Mutations in a minibinder against a mycobacterial DUF1795 protein

The target is a DUF1795 domain-containing protein from the Mycobacterium simiae complex.

Target sequence: MNQNNKTDAPILLRPELLTFSPIKADAQHVLRIIIHTGNLGKFVFPVAPTQAKALSDTLLDYVGQVSEYDRQQLV

Starting binder sequence: GKLPTVTIKFPPPNKKSAISPEEAKKKLEKFYEKAKKKLKKEGDDDLGFLFIFFKLIYALLKVLIAMGYPINIEEDDDDDKLTIIAYAP

This is the structural model for those sequences.
């Protein structure tokens, strides 16, 4: 099987404003992440609590990596 | 609803309006404690989710600080909305 697959590039958003709006829908908690772009309008990104926790953990890991890099660079 | 919202804005440079990272974290903590009191008054089945929500917001604030963004924090008069302002460096 030989065929050319197109690469699906991610859509570039240029966010001006992010809104984090926790709601309760159908007896379930949902965090709505609303991305206000300058170029493509508004996107709503619903997130379950387990996904929000996973995102938080990922961001904190990133913070640790950035802080270690900065410490290795003499100020 | 009874759950607060948080907005992050990315305006042009304005380093003079920035507060220290320590002040920013303190303001976010105060806002969380106020939101917690409000939920306890009206019921506490949402407190677990409130904690997860604010854990994410704290993580985002820490990322912005680590990336070198000058920060300010604004609350509305009703204490139901907080805005994190991440000024361009």
């Amino acid at each position: 099987m030989n065929q050319n697959n197109k690469t699906d590039a991610p859509i570039l958003l240029r966010p001006e404003l992010l809104t984090f709006s926790p709601i309760k829908a159908d007896a379930q908690h949902v965090l709505r992440i609303i991305i206000h772009t300058g170029n493509l309008g508004k996107f709503v990104f619903p997130v379950a609590p387990t996904q929000a926790k996973a995102l938080s953990d990922t961001l904190l890991d990133y913070v640790g990596q950035v802080s270690e890099y900065d410490r290795q660079q003499l100020v | 609803g009874k759950l607060p919202t948080v907005t992050i804005k990315f305006p042009p440079p304005n380093k003079k309006s920035a507060i220290s990272p320590e002040e920013a974290k303190k303001k976010l903590e105060k806002f969380y404690e106020k939101a917690k009191k409000k939920l306890k008054k009206e019921g506490d089945d949402d407190l677990g989710f409130l904690f997860i929500f604010f854990k994410l917001i704290y993580a985002l604030l820490k990322v912005l600080i680590a990336m070198g963004y000058p920060i300010n924090i604004e609350e509305d008069d009703d204490d139901d909305k907080l805005t994190i302002i991440a000024y361009a460096p």

Nothing here is measured in a laboratory: every structure and every effect on binding is a computed prediction.

1. The first candidate carries I8R, F10Y and V63L, with the starting binder as the template. Binder I8 and F10 form backbone hydrogen bonds with target L18 and E16 and pack against target F20 and L18, while binder V63 meets target L59, Y62 and V63. Introducing these mutations greatly decreases predicted affinity. The binder shifts, and positions 8 and 10 lose steady contact. Arginine beside nonpolar F20 may disrupt the strand pairing, although its effect is not isolated.

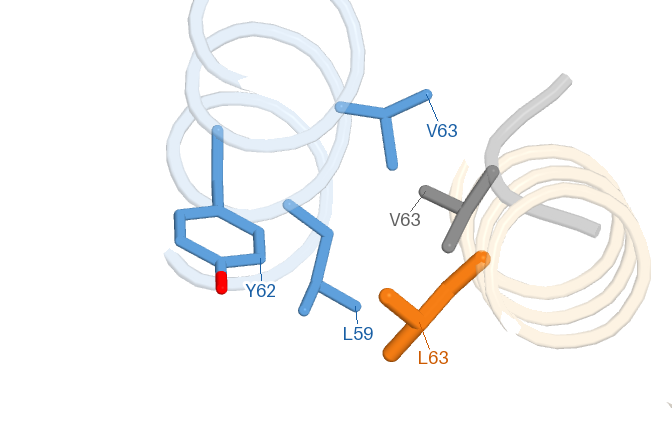
V63L with target L59, Y62 and V63; close-ups show the old side chain in gray, the new one in orange and target residues in blue. Only one of the repeated predictions is pictured each time, with dashes for its possible hydrogen bonds; some don't hold up in repeat predictions, and the text doesn't count them.

2. F10L changes only the loop residue after the binder's first strand, which bonds to the target E16 backbone and rests on target L18. This mutation impairs predicted binding. Leucine keeps both interactions and adds target P15, so the contacts do not explain the loss.

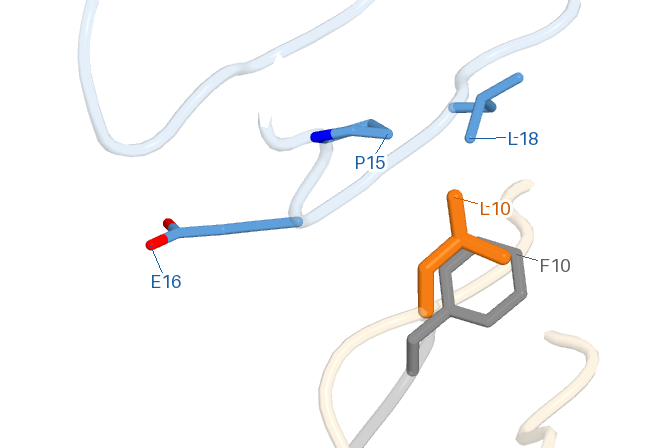
F10L with target P15, E16 and L18.

3. I57Y replaces a residue of the binder's second helix that touches target F20. Predicted affinity roughly matches the template, which is retained. Tyrosine still meets F20, and small gains and losses occur elsewhere, suggesting room for a larger side chain but no benefit from it.

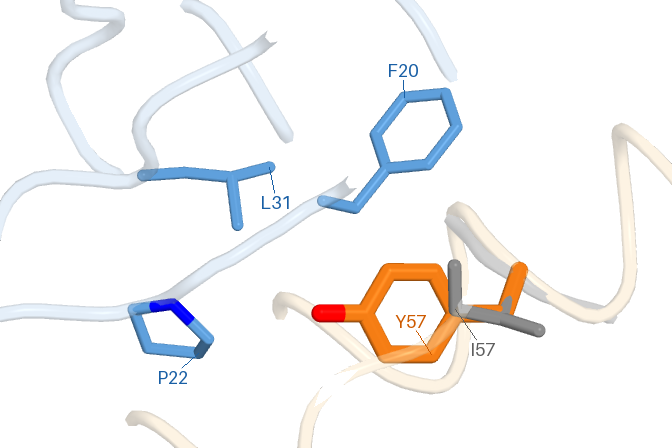
I57Y with target F20, P22 and L31.

4. T7S, K9L and L56H come together. Binder T7 and K9 lie against target L17, T7 also hydrogen-bonds to target T19, and binder L56 contacts target L55 and S56. Introducing them sharply decreases predicted affinity. No reliable binding arrangement emerges. A polar histidine may suit the largely nonpolar pocket around position 56 poorly, but the strand mutations could also be responsible.

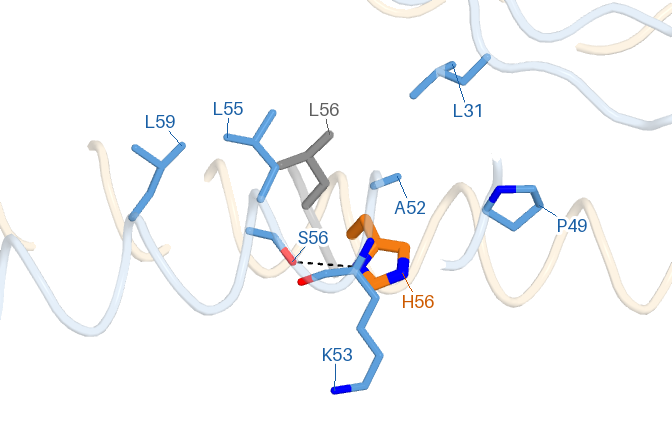
L56H with nearby target residues, including L31, A52, L55, S56 and L59.

5. I52T alters a second-helix residue lying against target A52 and K53. The mutation hardly moves predicted binding and is not kept. Threonine preserves both contacts, probably because a small branched side chain is enough here.

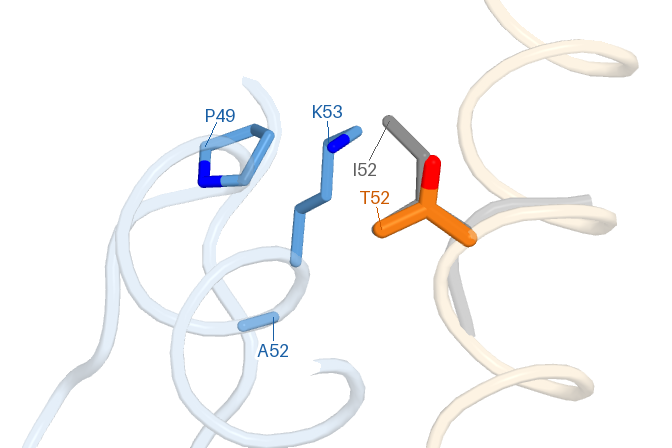
I52T with target P49, A52 and K53.

6. This candidate combines F53L, A59K and N72S. Binder F53 contacts target F20, P22 and L31, binder A59 sits against target S56, L59 and L60, and binder N72 has no stable contact. Predicted affinity falls far below the template. Leucine only grazes the phenylalanine's partners. Binder K59 bonds to target S56 and D57, while binder K55 loses its bonds to them. The long lysine may therefore displace existing interactions at a site suited to alanine.

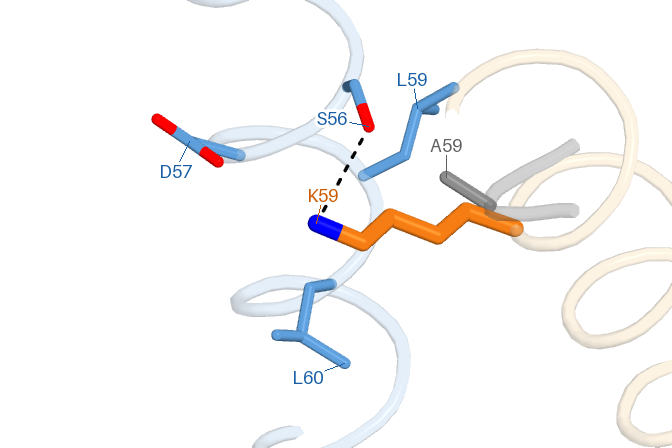
A59K with target S56, D57, L59 and L60.

7. D46S, L60V and A66K are tested together. Binder D46, in a loop, forms a salt bridge with target K24 and a hydrogen bond with target H29. Binder L60 contacts target F20 and L59, and binder A66 grazes target V66 and D70. Introducing the three increases predicted affinity, and this candidate becomes the template. Serine keeps the H29 bond without the salt bridge, valine largely withdraws from the target, and lysine lies against target V63 and V66. Its long aliphatic stem may extend the nonpolar interface, but no mutation can be credited alone.

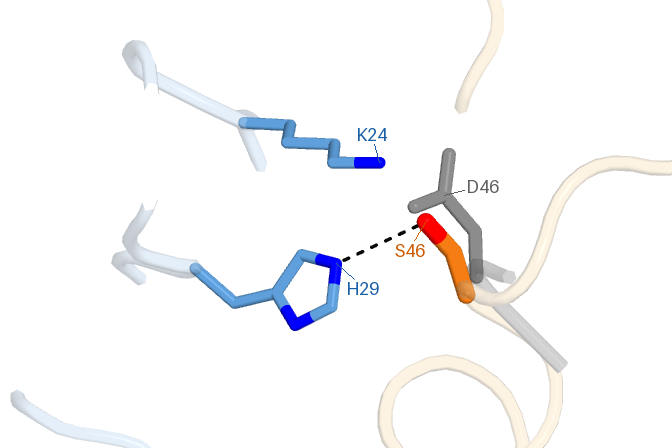
D46S with target K24 and H29.

8. K55F replaces a binder lysine that forms a salt bridge with target D57 and a hydrogen bond with target S56, but sits near the like charge of target K53. The mutation leaves predicted binding about the same and is not kept. Phenylalanine packs against target K53, S56 and L60. New packing and relief of repulsion plausibly offset the lost salt bridge.

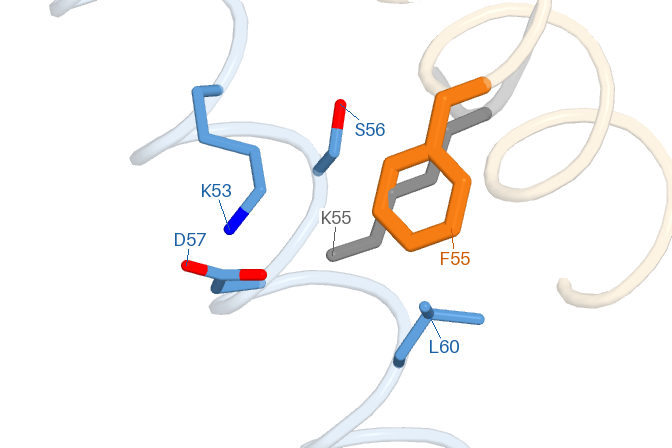
K55F with target K53, S56, D57 and L60.

9. The next candidate has L3E, S20T and L56F. Binder L3 rests on target P22 and I23, binder S20 makes no steady contact, and binder L56 meets target F20, L55 and S56. Predicted affinity decreases relative to the template. Glutamate only brushes P22, whereas phenylalanine keeps the leucine's partners and adds target L31. A charge on the P22–I23 patch or crowding at position 56 could account for the decline.

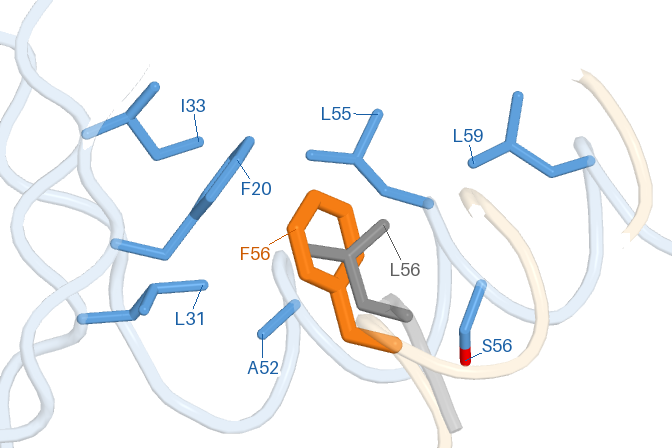
L56F with nearby target residues, including F20, L31, L55 and S56.

10. D44N, F53W and K62R are combined. Binder D44 lightly touches target K24, F53 covers target F20, P22 and L31, and K62 grazes target L60 and V63. Introducing them decreases predicted affinity. Asparagine loses K24, arginine rests on target V63, and tryptophan retains only P22. The larger ring may be unable to settle where phenylalanine does.

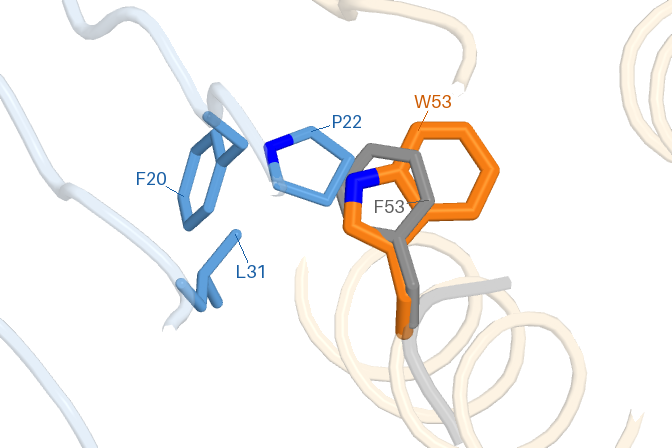
F53W with target F20, P22 and L31.

11. K62L alone changes the second-helix lysine that skims target L60 and V63. This mutation improves predicted binding and is carried into the template. Leucine packs against target V63. An uncharged side chain probably suits this nonpolar surface better, and because the mutation is tested singly, the gain belongs to it.

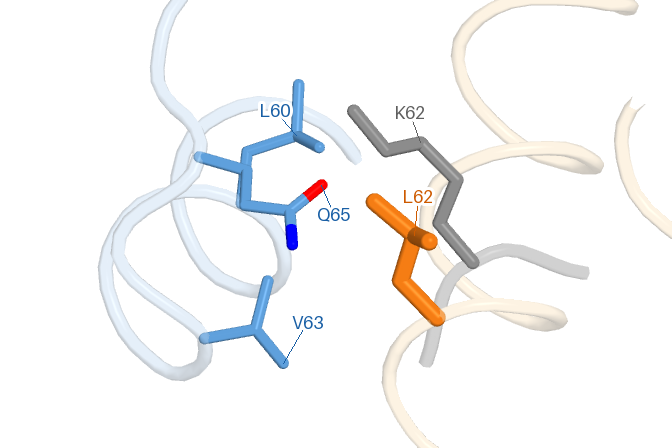
K62L with target L60, V63 and Q65.

12. This candidate carries L3Y, I52L and L62I. Binder L3 contacts target P22 and I23, I52 contacts target A52 and K53, and L62 contacts target V63. Predicted affinity drops relative to the template. All those contacts persist, and leucine 52 adds target P49. Tyrosine hydrogen-bonds to target H29 while binder S46 loses its hold on that residue. This exchange may be unfavorable, though the contacts give no clear cause.

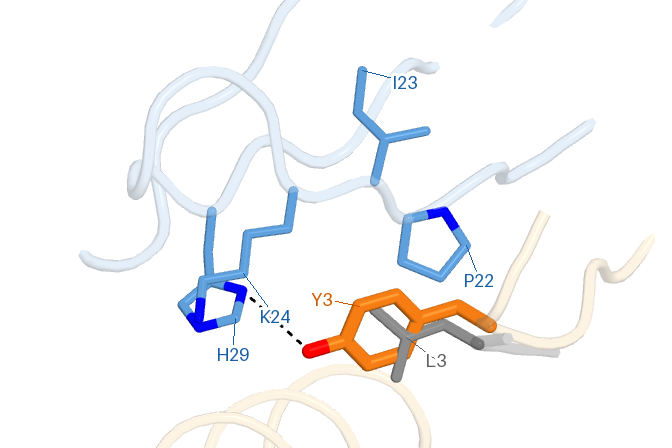
L3Y with target P22, I23, K24 and H29.

13. P4V, V6L and Y32M come next. Binder P4 grazes target F20 and P22, V6 pairs with the target F20 backbone, and Y32, in the first helix, has no steady contact. Introducing them greatly decreases predicted affinity. Valine 4 packs against P22 and leucine 6 against F20, although binder T7 loses its bond to target T19. These modest changes do not explain so large a loss, which might instead arise within the binder's own fold.

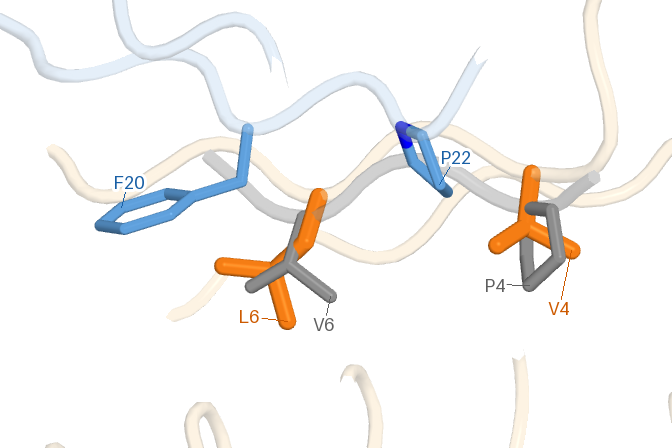
V6L and P4V with target F20 and P22.

14. E23K, F53V and K55R are made together. Binder E23, in the first helix, has no steady contact, and F53 meets target F20, P22 and L31. Binder K55 touches target S56 and L60 and forms a salt bridge with target D57. The combination improves predicted binding and becomes the template. Lysine 23 stays off the interface, and valine keeps P22 and L31. Arginine, though still near target K53, hydrogen-bonds to S56 and bridges both target D57 and D70, while binder Y58 now packs against target Y69. Arginine's reach and broad charged tip offer a plausible, though unisolated, explanation.

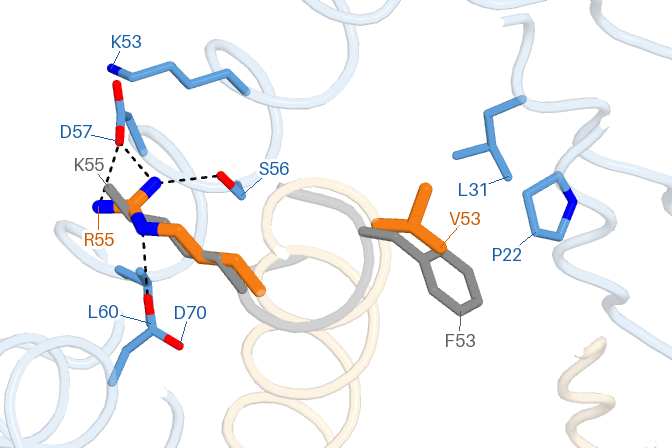
K55R and F53V with target P22, L31, K53, S56, D57, L60 and D70.

15. Y58R, A59H and L62R alter one stretch of the second helix. Binder Y58 hydrogen-bonds to target Y69 and packs against it and L74, A59 meets target L59 and L60, and L62 meets target V63. Predicted affinity is far lower than the template's. The binder moves, and none of the three new residues holds a steady contact. Bulky polar and charged groups probably fit this mostly nonpolar face poorly.

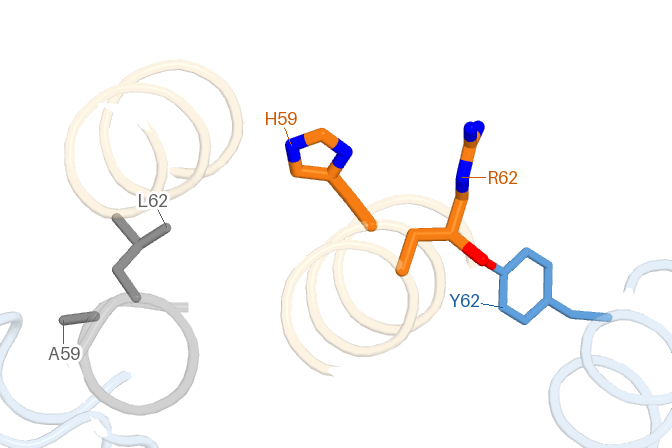
A59H and L62R with target Y62, the template binder being overlaid on the candidate's pose.

16. This candidate combines F10Q, I57V and K66M. Binder F10 bonds to the target E16 backbone, I57 touches target F20, and K66 lies against target Y62 and V63. Introducing them decreases predicted affinity. Valine and methionine keep the old contacts, and methionine adds target V66, but glutamine only brushes E16. Binder R55 also loses target D70. A loosened strand end may contribute, consistent with the earlier sensitivity of position 10.

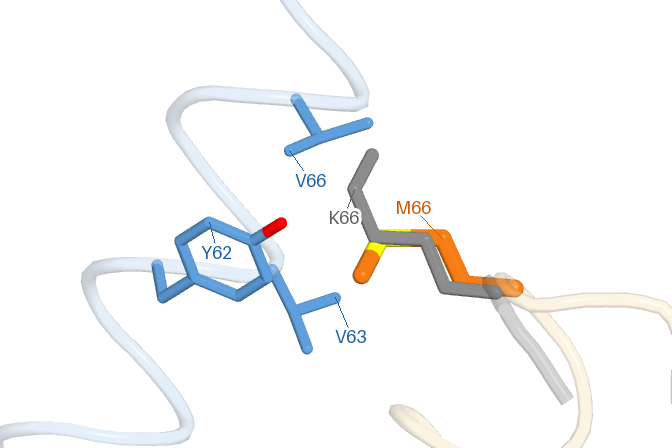
K66M with target Y62, V63 and V66.

17. I8E, F10I and I57F are tested together. Binder I8 pairs with the target L18 backbone and packs against target L18 and F20, F10 bonds to target E16, and I57 touches target F20. The set severely impairs predicted binding. The model finds no dependable pose. Since tyrosine is tolerated at position 57, suspicion falls more on positions 8 and 10, particularly on a charge placed against L18 and F20.

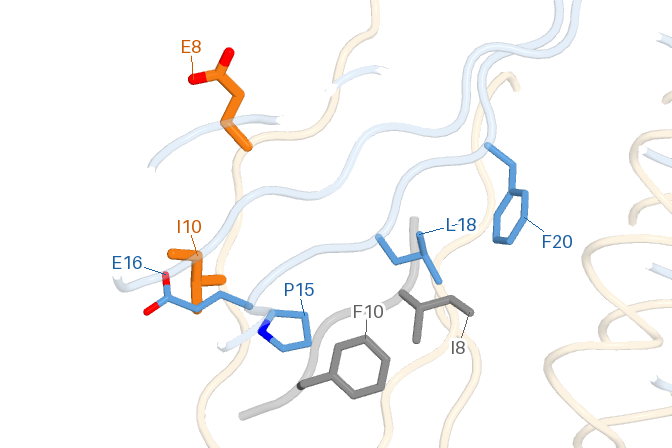
F10I and I8E with target P15, E16, L18 and F20, the candidate being overlaid on the template's pose.

18. F49I, F54L and L62M all lie in the second helix. Binder F49 spans target P22, H29, V30, L31 and P49, F54 has no steady contact, and L62 rests on target V63. Predicted affinity decreases relative to the template. Isoleucine retains only H29 and P49, and methionine contacts target L60 instead of V63. Losing the broad aromatic surface at position 49 is a likely contributor.

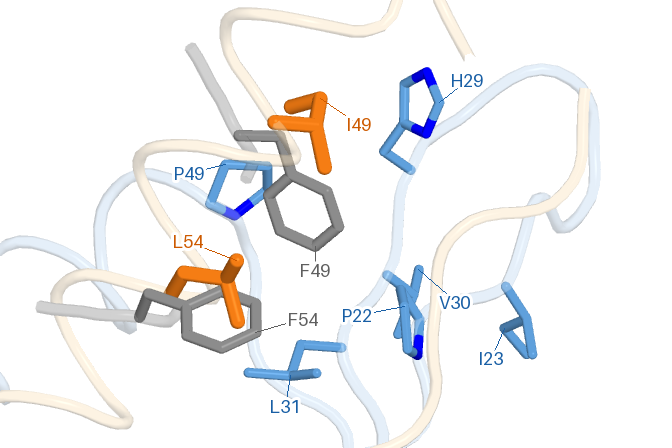
F49I and F54L with target P22, I23, H29, V30, L31 and P49.

The best design is candidate 14, which carries E23K, D46S, F53V, K55R, L60V, K62L and A66K. Its interface is modelled with confidence, and it is predicted to bind far better than the starting binder.

Final binder sequence: GKLPTVTIKFPPPNKKSAISPEKAKKKLEKFYEKAKKKLKKEGDDSLGFLFIVFRLIYAVLLVLIKMGYPINIEEDDDDDKLTIIAYAP

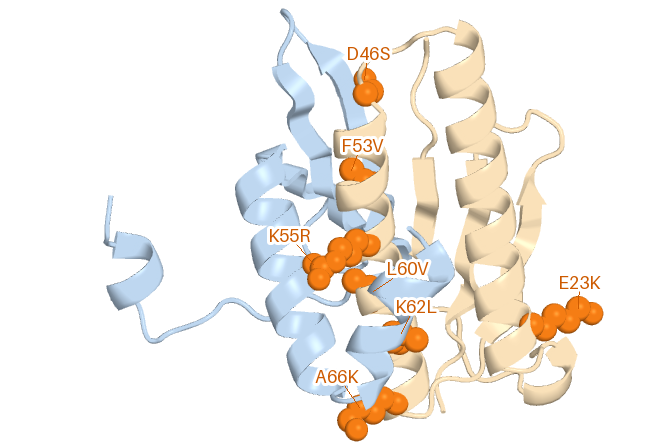
The final complex, with the target in pale blue, the binder in pale orange and side chains that differ from the start as orange spheres.

The predictions favor a binder that pairs a strand with the target's E16–F20 edge and lays a mostly nonpolar helix across the adjoining surface. On the strand side, binder V6, I8 and F10 supply the backbone hydrogen bonds, and L3 covers target P22 and I23. They favor keeping position 8 nonpolar and position 10 as phenylalanine, since every candidate that changes either fares worse.

Along the helix, the favored residues are a broad aromatic at 49, leucine at 56, a small side chain at 59 and leucine at 62 against target V63, the only gain traced to one mutation. Binder Y58, V63 and K66 extend the interface over target Y69, L74, Y62 and V63. Position 52 tolerates threonine and 57 tolerates tyrosine, while valine suffices at 53 in the best design. Polar contacts sit at the margins, where binder D45 meets target K24, S46 meets H29, and R55 reaches D57 and D70. The predictions, mostly from combined mutations, argue against charges at binder positions 3, 8 and 62, bulky polar residues at 56 and 59, and tryptophan at 53. Added contacts alone are no guarantee of stronger predicted binding.